# A helical minibinder for a Cryptomeria japonica dirigent protein

The binder covered a largely nonpolar surface of a dirigent protein from Cryptomeria japonica, formed by several strands and their neighbouring proline-bearing loops. It was a 65-residue minibinder with two helices.

Target sequence: MAIALIFVAFYPENAQGLKRNRTERITRLHFYMHDVVFGPNATVALVASPSGNFTSPGFGNVFVIDDVLTAGPSPYSRVVGRAQGMYIADSLKEPSLMLLFTVVLQSGKHNGSTISIQGADRAILPLREVSVVGGTGRFRFARGYAGIMTHSLNPSTAVLKFNVTLLH

Starting binder: LLEELKELLASMKEQKGDFKRDFKEYGKKTSDDKAKEKVKAFKRFFMSMLESLEEEIKKEEEEEQ

Folding the sequences together gives this model.
Amino acid sequence: MAIALIFVAFYPENAQGLKRNRTERITRLHFYMHDVVFGPNATVALVASPSGNFTSPGFGNVFVIDDVLTAGPSPYSRVVGRAQGMYIADSLKEPSLMLLFTVVLQSGKHNGSTISIQGADRAILPLREVSVVGGTGRFRFARGYAGIMTHSLNPSTAVLKFNVTLLH
Amino acid sequence: LLEELKELLASMKEQKGDFKRDFKEYGKKTSDDKAKEKVKAFKRFFMSMLESLEEEIKKEEEEEQ
Repeated sequence: MAIALIFVAFYPENAQGLKRNRTERITRLHFYMHDVVFGPNATVALVASPSGNFTSPGFGNVFVIDDVLTAGPSPYSRVVGRAQGMYIADSLKEPSLMLLFTVVLQSGKHNGSTISIQGADRAILPLREVSVVGGTGRFRFARGYAGIMTHSLNPSTAVLKFNVTLLH
Repeated sequence: LLEELKELLASMKEQKGDFKRDFKEYGKKTSDDKAKEKVKAFKRFFMSMLESLEEEIKKEEEEEQ
């Protein structure tokens, strides 16, 4: 007869509370996201679609992404990380995507840190803004925003410029 | 804002024929139903962008008058 032992460690908490001695900093990052929808190097997968007659603007489609992030607009620019997660066409009225993904940094002094992105990408706007709702590694406690601009758009690929401002 | 919307619309209109052709070609290259659905989804999204840009520009021009 096997007995599973569950160890629950109780640590007394200081009733006075811990005095925080943390100085917040502002970090600004920029990169280009390559959303490659079609072709041999596609990084976008349609994983769900509605079964009804939803006609516009693609309402209900769910996509999983694994997009490369580069320092410059060329796909051959230095790789700085990846954007991994999903976006959802969630507007009945206009071409808008709810973004929900993690920016995984893979080079530089922030290598291994992540930034969590959430917000509405209203695709026709020249500049749209989404939230930074958290982060890991060097970006623990991060809050902020990301400005998004369409750098270029063709049938297979959208290249998006991200300007991220973090308080952490 | 109005000038930036017009620039985006002009760029998309210039490429519209290429977009339609390329979406059609992507749809022909696969027998996978999910891949065909992806082509339809992005074609619809692109056409919706064109329509929404035209509407927003018209709205902005009427407000300036």

All structures and outcomes here were computed, and none was tested experimentally. Each round made one or more swaps in the parent, the best design up to that point, and was compared with it.

## Round 1: F42H

F42H ranked lower and was dropped. In helix 2, the binder's F42 had rested against target V37, F38, F63 and Y87. Histidine added a hydrogen bond to the target's P155 backbone but lost F63 and Y87, suggesting that a smaller, polar ring suited this aromatic cluster less well.

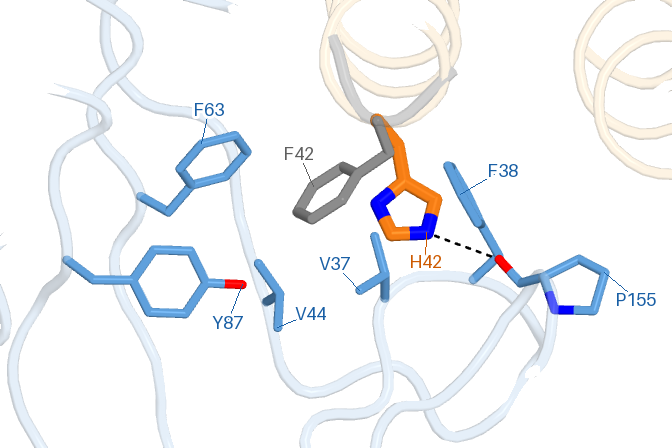
F42H near target V37, F38, F63, Y87 and P155, with the old side chain gray, the new one orange and the target blue. Here and below, any dashes link polar atoms that lie close in one sampled model; a bond that most other predictions lack is treated as absent in the text.

## Round 2: E4Y, F19L, F23W, L53T

Together, E4Y, F19L, F23W and L53T were predicted to be harmless, and the parent stayed. Tyrosine reached target L125 as well as P126, while leucine kept target P155 but lost L153 and N154. Tryptophan only grazed target F38 and P155, as threonine did I124. Gains and losses may have cancelled.

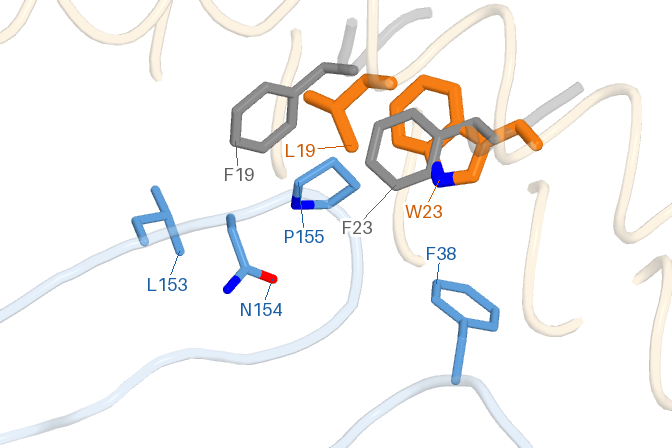
F19L and F23W beside target F38, L153, N154 and P155.

## Round 3: L5M, L8M

The pair L5M and L8M ranked higher and became the parent. These helix 1 positions kept their target partners, P126 and I124 respectively. Flexible methionines may have fitted that nonpolar loop better, but the contacts did not explain the gain or separate the swaps.

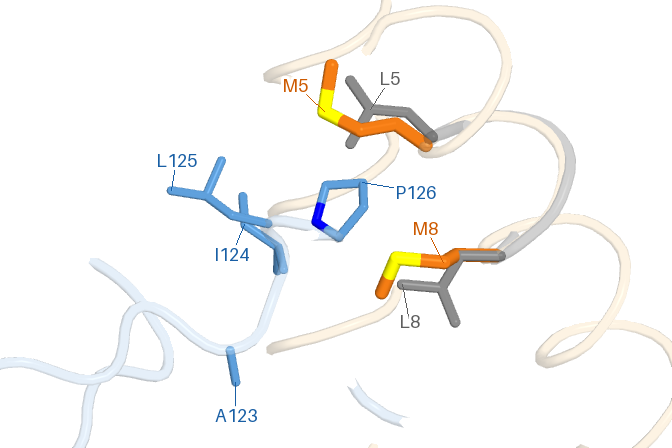
L5M and L8M by target A123, I124, L125 and P126.

## Round 4: E4W, R44W

E4W with R44W was predicted to destabilize the complex, and was discarded. Binder W4 stayed on target P126. Where arginine had only brushed target F54, W44 met S56, P57, E94 and P95. However, binder M5, M8 and Y26 lost target P126, I124 and P155 respectively, so the added bulk may have shifted helix 1.

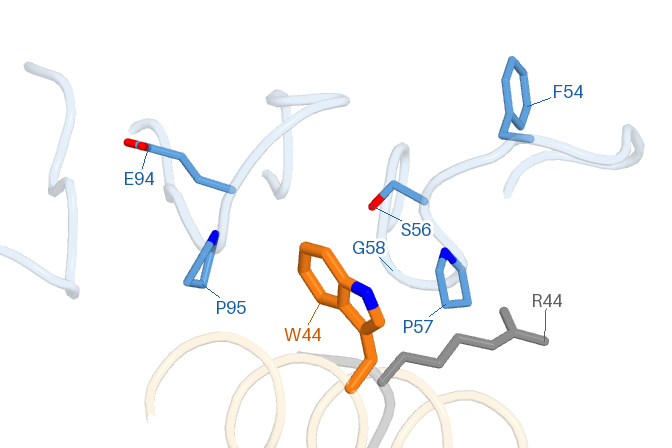
R44W among target F54, S56, P57, E94 and P95.

## Round 5: D22G, S52H

D22G and S52H left the ranking about level and were not kept. Glycine nearly lost touch with target P155. Histidine retained target P95 and I124, added E94, and reached K93, hydrogen-bonding to its backbone. Glycine's poor fit in a helix might have offset those additions.

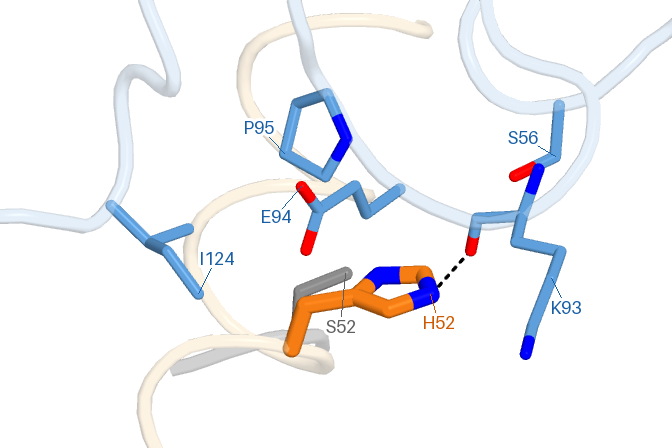
S52H near target K93, E94, P95 and I124.

## Round 6: F45Y, S48N

Combining F45Y with S48N ranked far lower, so the parent stood. The binder's F45 had sat on target P95, L97 and A123. Tyrosine hydrogen-bonded to the P95 backbone but lost A123, while asparagine kept target P57 and lost P95. Extra polarity may have suited this nonpolar patch poorly, though either swap could have been responsible.

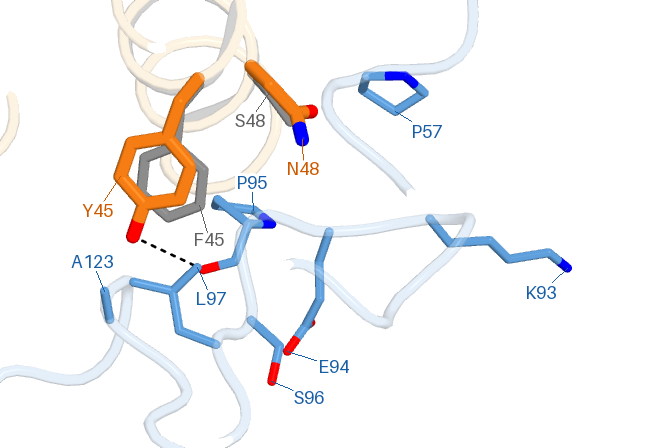
F45Y and S48N against target P57, P95, L97 and A123.

## Round 7: F19Y, A41I

F19Y plus A41I was predicted to be harmful and was set aside. Tyrosine gave up target L153 and hydrogen-bonded to the N154 backbone. Isoleucine contacted target L46 and N61, where alanine had only skimmed N61 and F63. The contacts did not reveal which swap was costly.

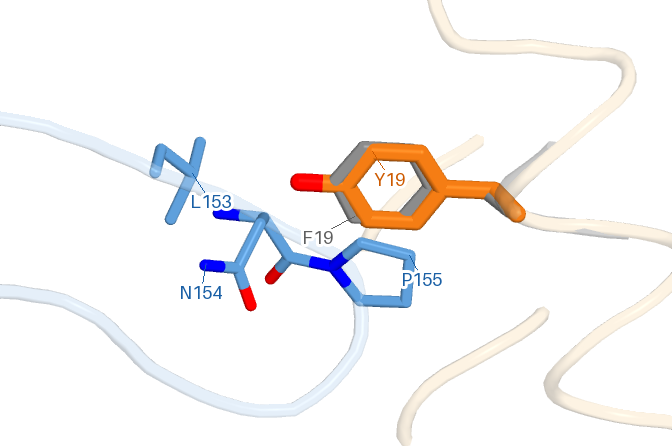
F19Y beside target L153, N154 and P155.

## Round 8: R44N

On its own, R44N was predicted to be harmless, and the parent was unchanged. Arginine had grazed target F54, and asparagine grazed S56. This helix 2 position apparently needed neither length nor positive charge.

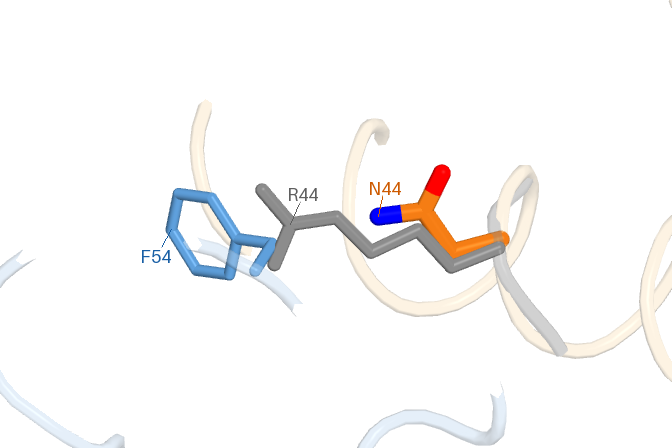
R44N near target F54.

## Round 9: E37V, F42Y, F45I, M49N

The set E37V, F42Y, F45I and M49N ranked far lower and was abandoned. The binder could not be placed reliably, leaving its new contacts unknown. The swaps removed the side chain that hydrogen-bonded to target S49, altered both helix 2 phenylalanines, and made the residue facing target P95 and A123 polar. No single cause could be identified.

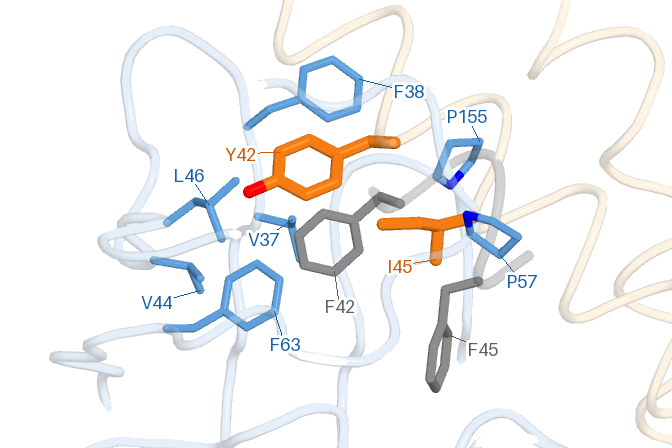
F42Y and F45I with target V37, F38, P57 and F63.

## Round 10: Q15F

Q15F ranked lower and was not retained. In helix 1, glutamine had lightly touched target L153 and N154, whereas phenylalanine found no lasting partner. A nonpolar ring left unpaired at the interface edge may have been a liability.

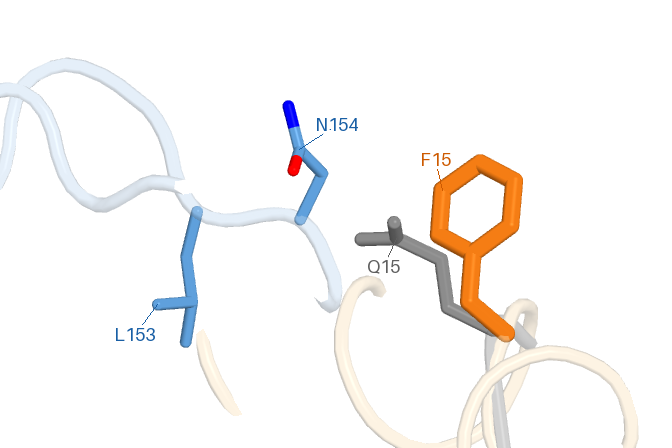
Q15F near target L153 and N154.

## Round 11: F23M, F45L

F23M and F45L together were predicted to destabilize the complex greatly, and were dropped. Methionine preserved the contacts with target F38 and P155, but leucine kept only target P95, losing L97 and A123. Binder F19 also lost target L153 and N154, and binder Y26 lost P155. Removing both rings probably loosened the fit along both helices.

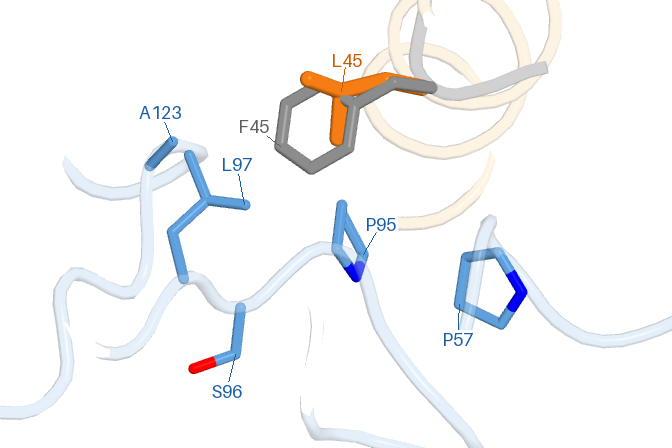
F45L facing target P95, L97 and A123.

## Round 12: L1M

L1M was predicted to be helpful and was carried forward. Both leucine and methionine lay against target P126 from the binder's N-terminus. The unchanged contact offered no explanation, although a more flexible chain might have settled better on the proline ring.

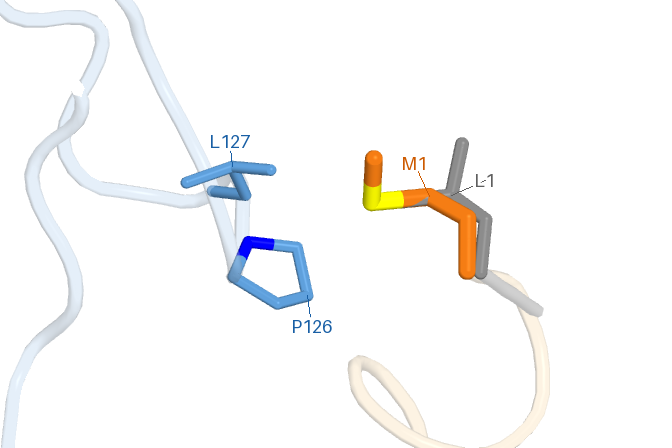
L1M by target P126 and L127.

## Round 13: K28D, K34N, R44N, M49L

K28D, K34N, R44N and M49L jointly ranked higher, giving a new parent. Binder N34 hydrogen-bonded to the backbone of target L46, which lysine had simply leaned against. Binder L49 added target I124 to P95 and A123. Position 28 stayed clear of the target, and 44 remained marginal.

Elsewhere, binder M8 lost target I124, S48 lost target P95, and Q15 lost a hydrogen bond to the target's L153 backbone. K34N and M49L were plausible contributors, but neither was tested alone.

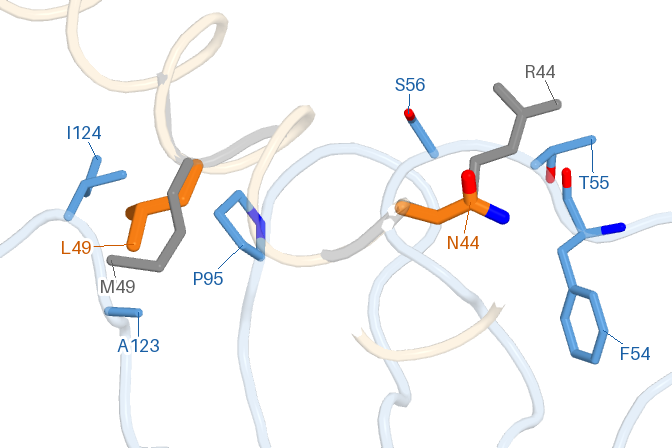
M49L and R44N near target T55, S56, P95, A123 and I124.

## Round 14: Y26Q, D32S

Y26Q with D32S ranked far lower and was rejected. The binder's Y26 had spanned target F38 and P155, while glutamine reached only F38. Position 32, in the binder's loop, had no persistent target contact either way. Losing the ring against the proline was a likely cost.

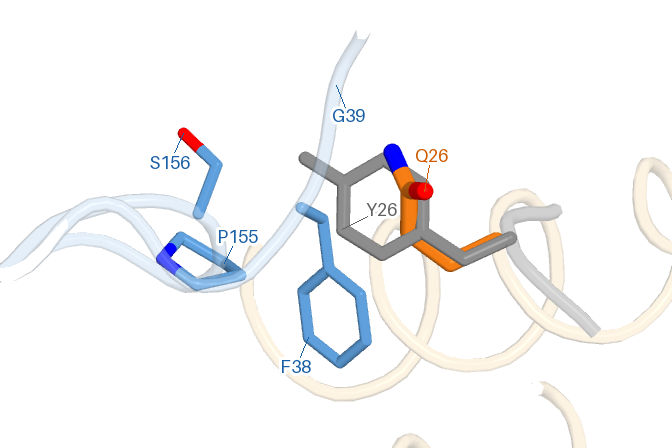
Y26Q beside target F38 and P155.

## Round 15: Y26Q, K43R

Paired with K43R, Y26Q was predicted to be harmful, and the parent remained. Glutamine again lost target P155, and neither residue at binder position 43 engaged the target. The repeat implicated Y26Q, though the contacts did not explain why this drop was smaller.

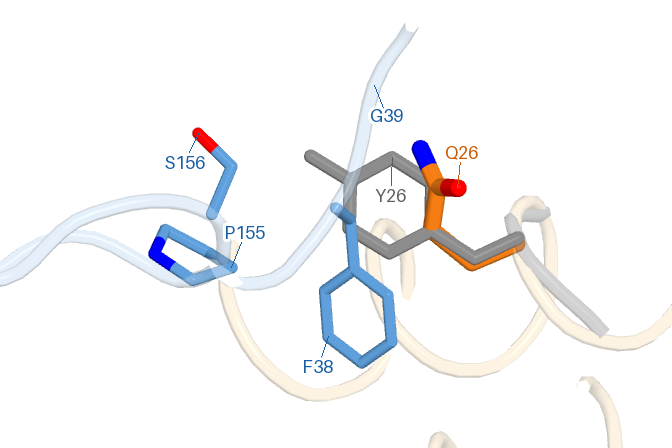
Y26Q with target F38, G39, P155 and S156.

## Round 16: E4Q, S48A

E4Q and S48A ranked about the same as the parent and were not adopted. Glutamine still touched target P126, and alanine still touched P57. Neither the charge nor the hydroxyl seemed essential against these prolines.

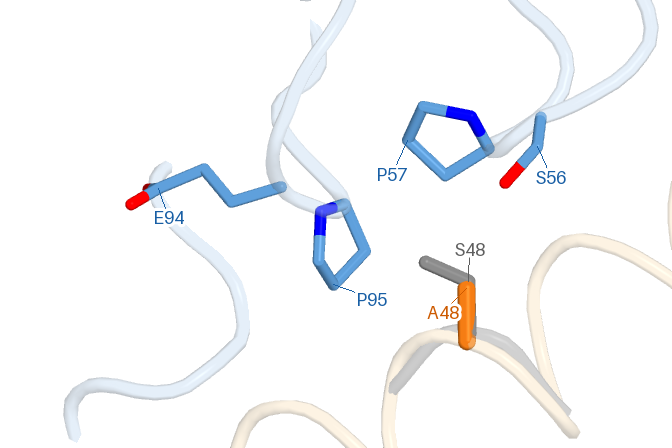
S48A near target S56, P57 and P95.

## Round 17: E4Y, Q15V, F42E, F45Y

E4Y, Q15V, F42E and F45Y were together predicted to be very harmful, and were discarded. No dependable binding position emerged. A carboxylate facing the target's aromatic cluster and a hydroxyl facing its P95 patch were plausible problems, but the individual effects remained unknown.

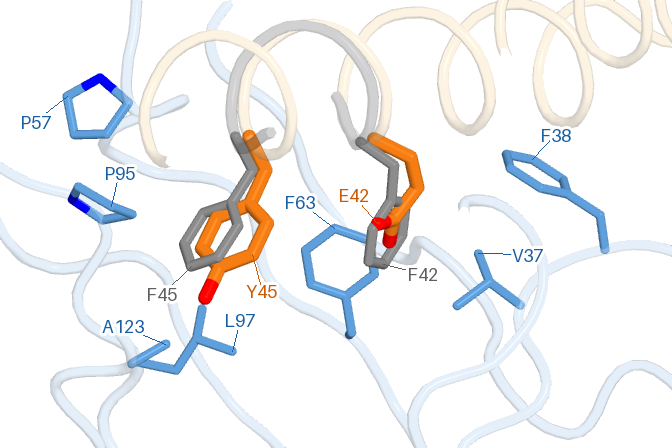
F42E and F45Y with target V37, F38, F63, P95, L97 and A123.

## Round 18: E4D, F42Y, N44Y, L49I

The combination E4D, F42Y, N44Y and L49I ranked lower, leaving the parent in place. Aspartate stayed on target P126. Binder Y42 kept phenylalanine's partners and hydrogen-bonded to target Y87, and binder Y44 met target F54 and T55. Isoleucine lost target I124, although binder M8 regained it. The added contacts made the drop hard to explain.

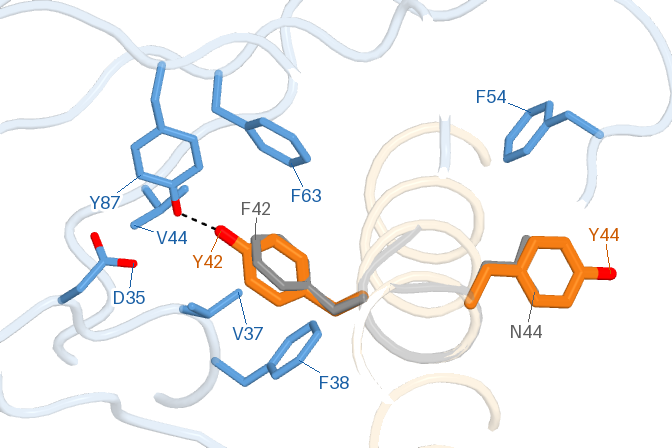
F42Y and N44Y near target V37, F38, F54, F63 and Y87.

## The final design

The best design came from round 13 and carried L1M, L5M, L8M, K28D, K34N, R44N and M49L. It ranked far higher than the start, and its interface was predicted with confidence.

Final binder: MLEEMKEMLASMKEQKGDFKRDFKEYGDKTSDDNAKEKVKAFKNFFMSLLESLEEEIKKEEEEEQ

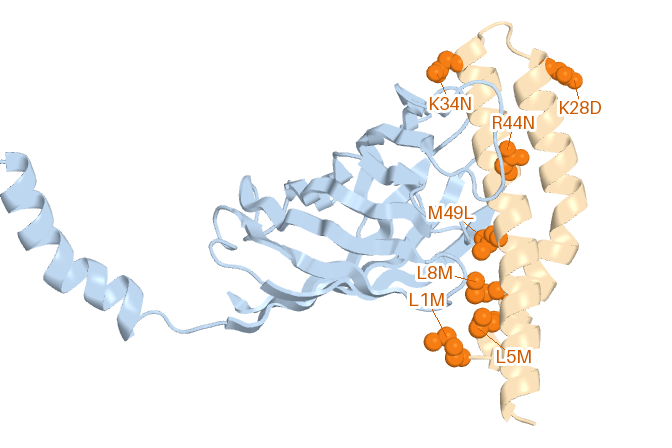
The final complex, with the target pale blue, the binder pale orange and side chains that differ from the start as orange spheres.

## What this target wants

The predictions favored two phenylalanines in binder helix 2: F42 against target V37, F38, F63 and Y87, and F45 against target P95, L97 and A123. Every design altering either ranked lower, although only F42H was tested alone. In helix 1, binder F19, F23 and Y26 covered the target's F38 and L153 to P155 surface, with the evidence for keeping a ring strongest at 26.

Methionines at binder positions 1, 5 and 8 were favored along the target's I124 to P126 loop. The best design also placed L49 against target P95, A123 and I124, while its N34 and K38 hydrogen-bonded to the target backbone at L46 and at V37 and V44, respectively. Binder positions 4, 44 and 48 tolerated modest swaps.

The predictions argued against polar or smaller replacements at binder positions 26, 42 and 45, against phenylalanine at 15 and, less certainly, against large rings at 44. A new hydrogen bond or a wider footprint did not by itself signal a better design.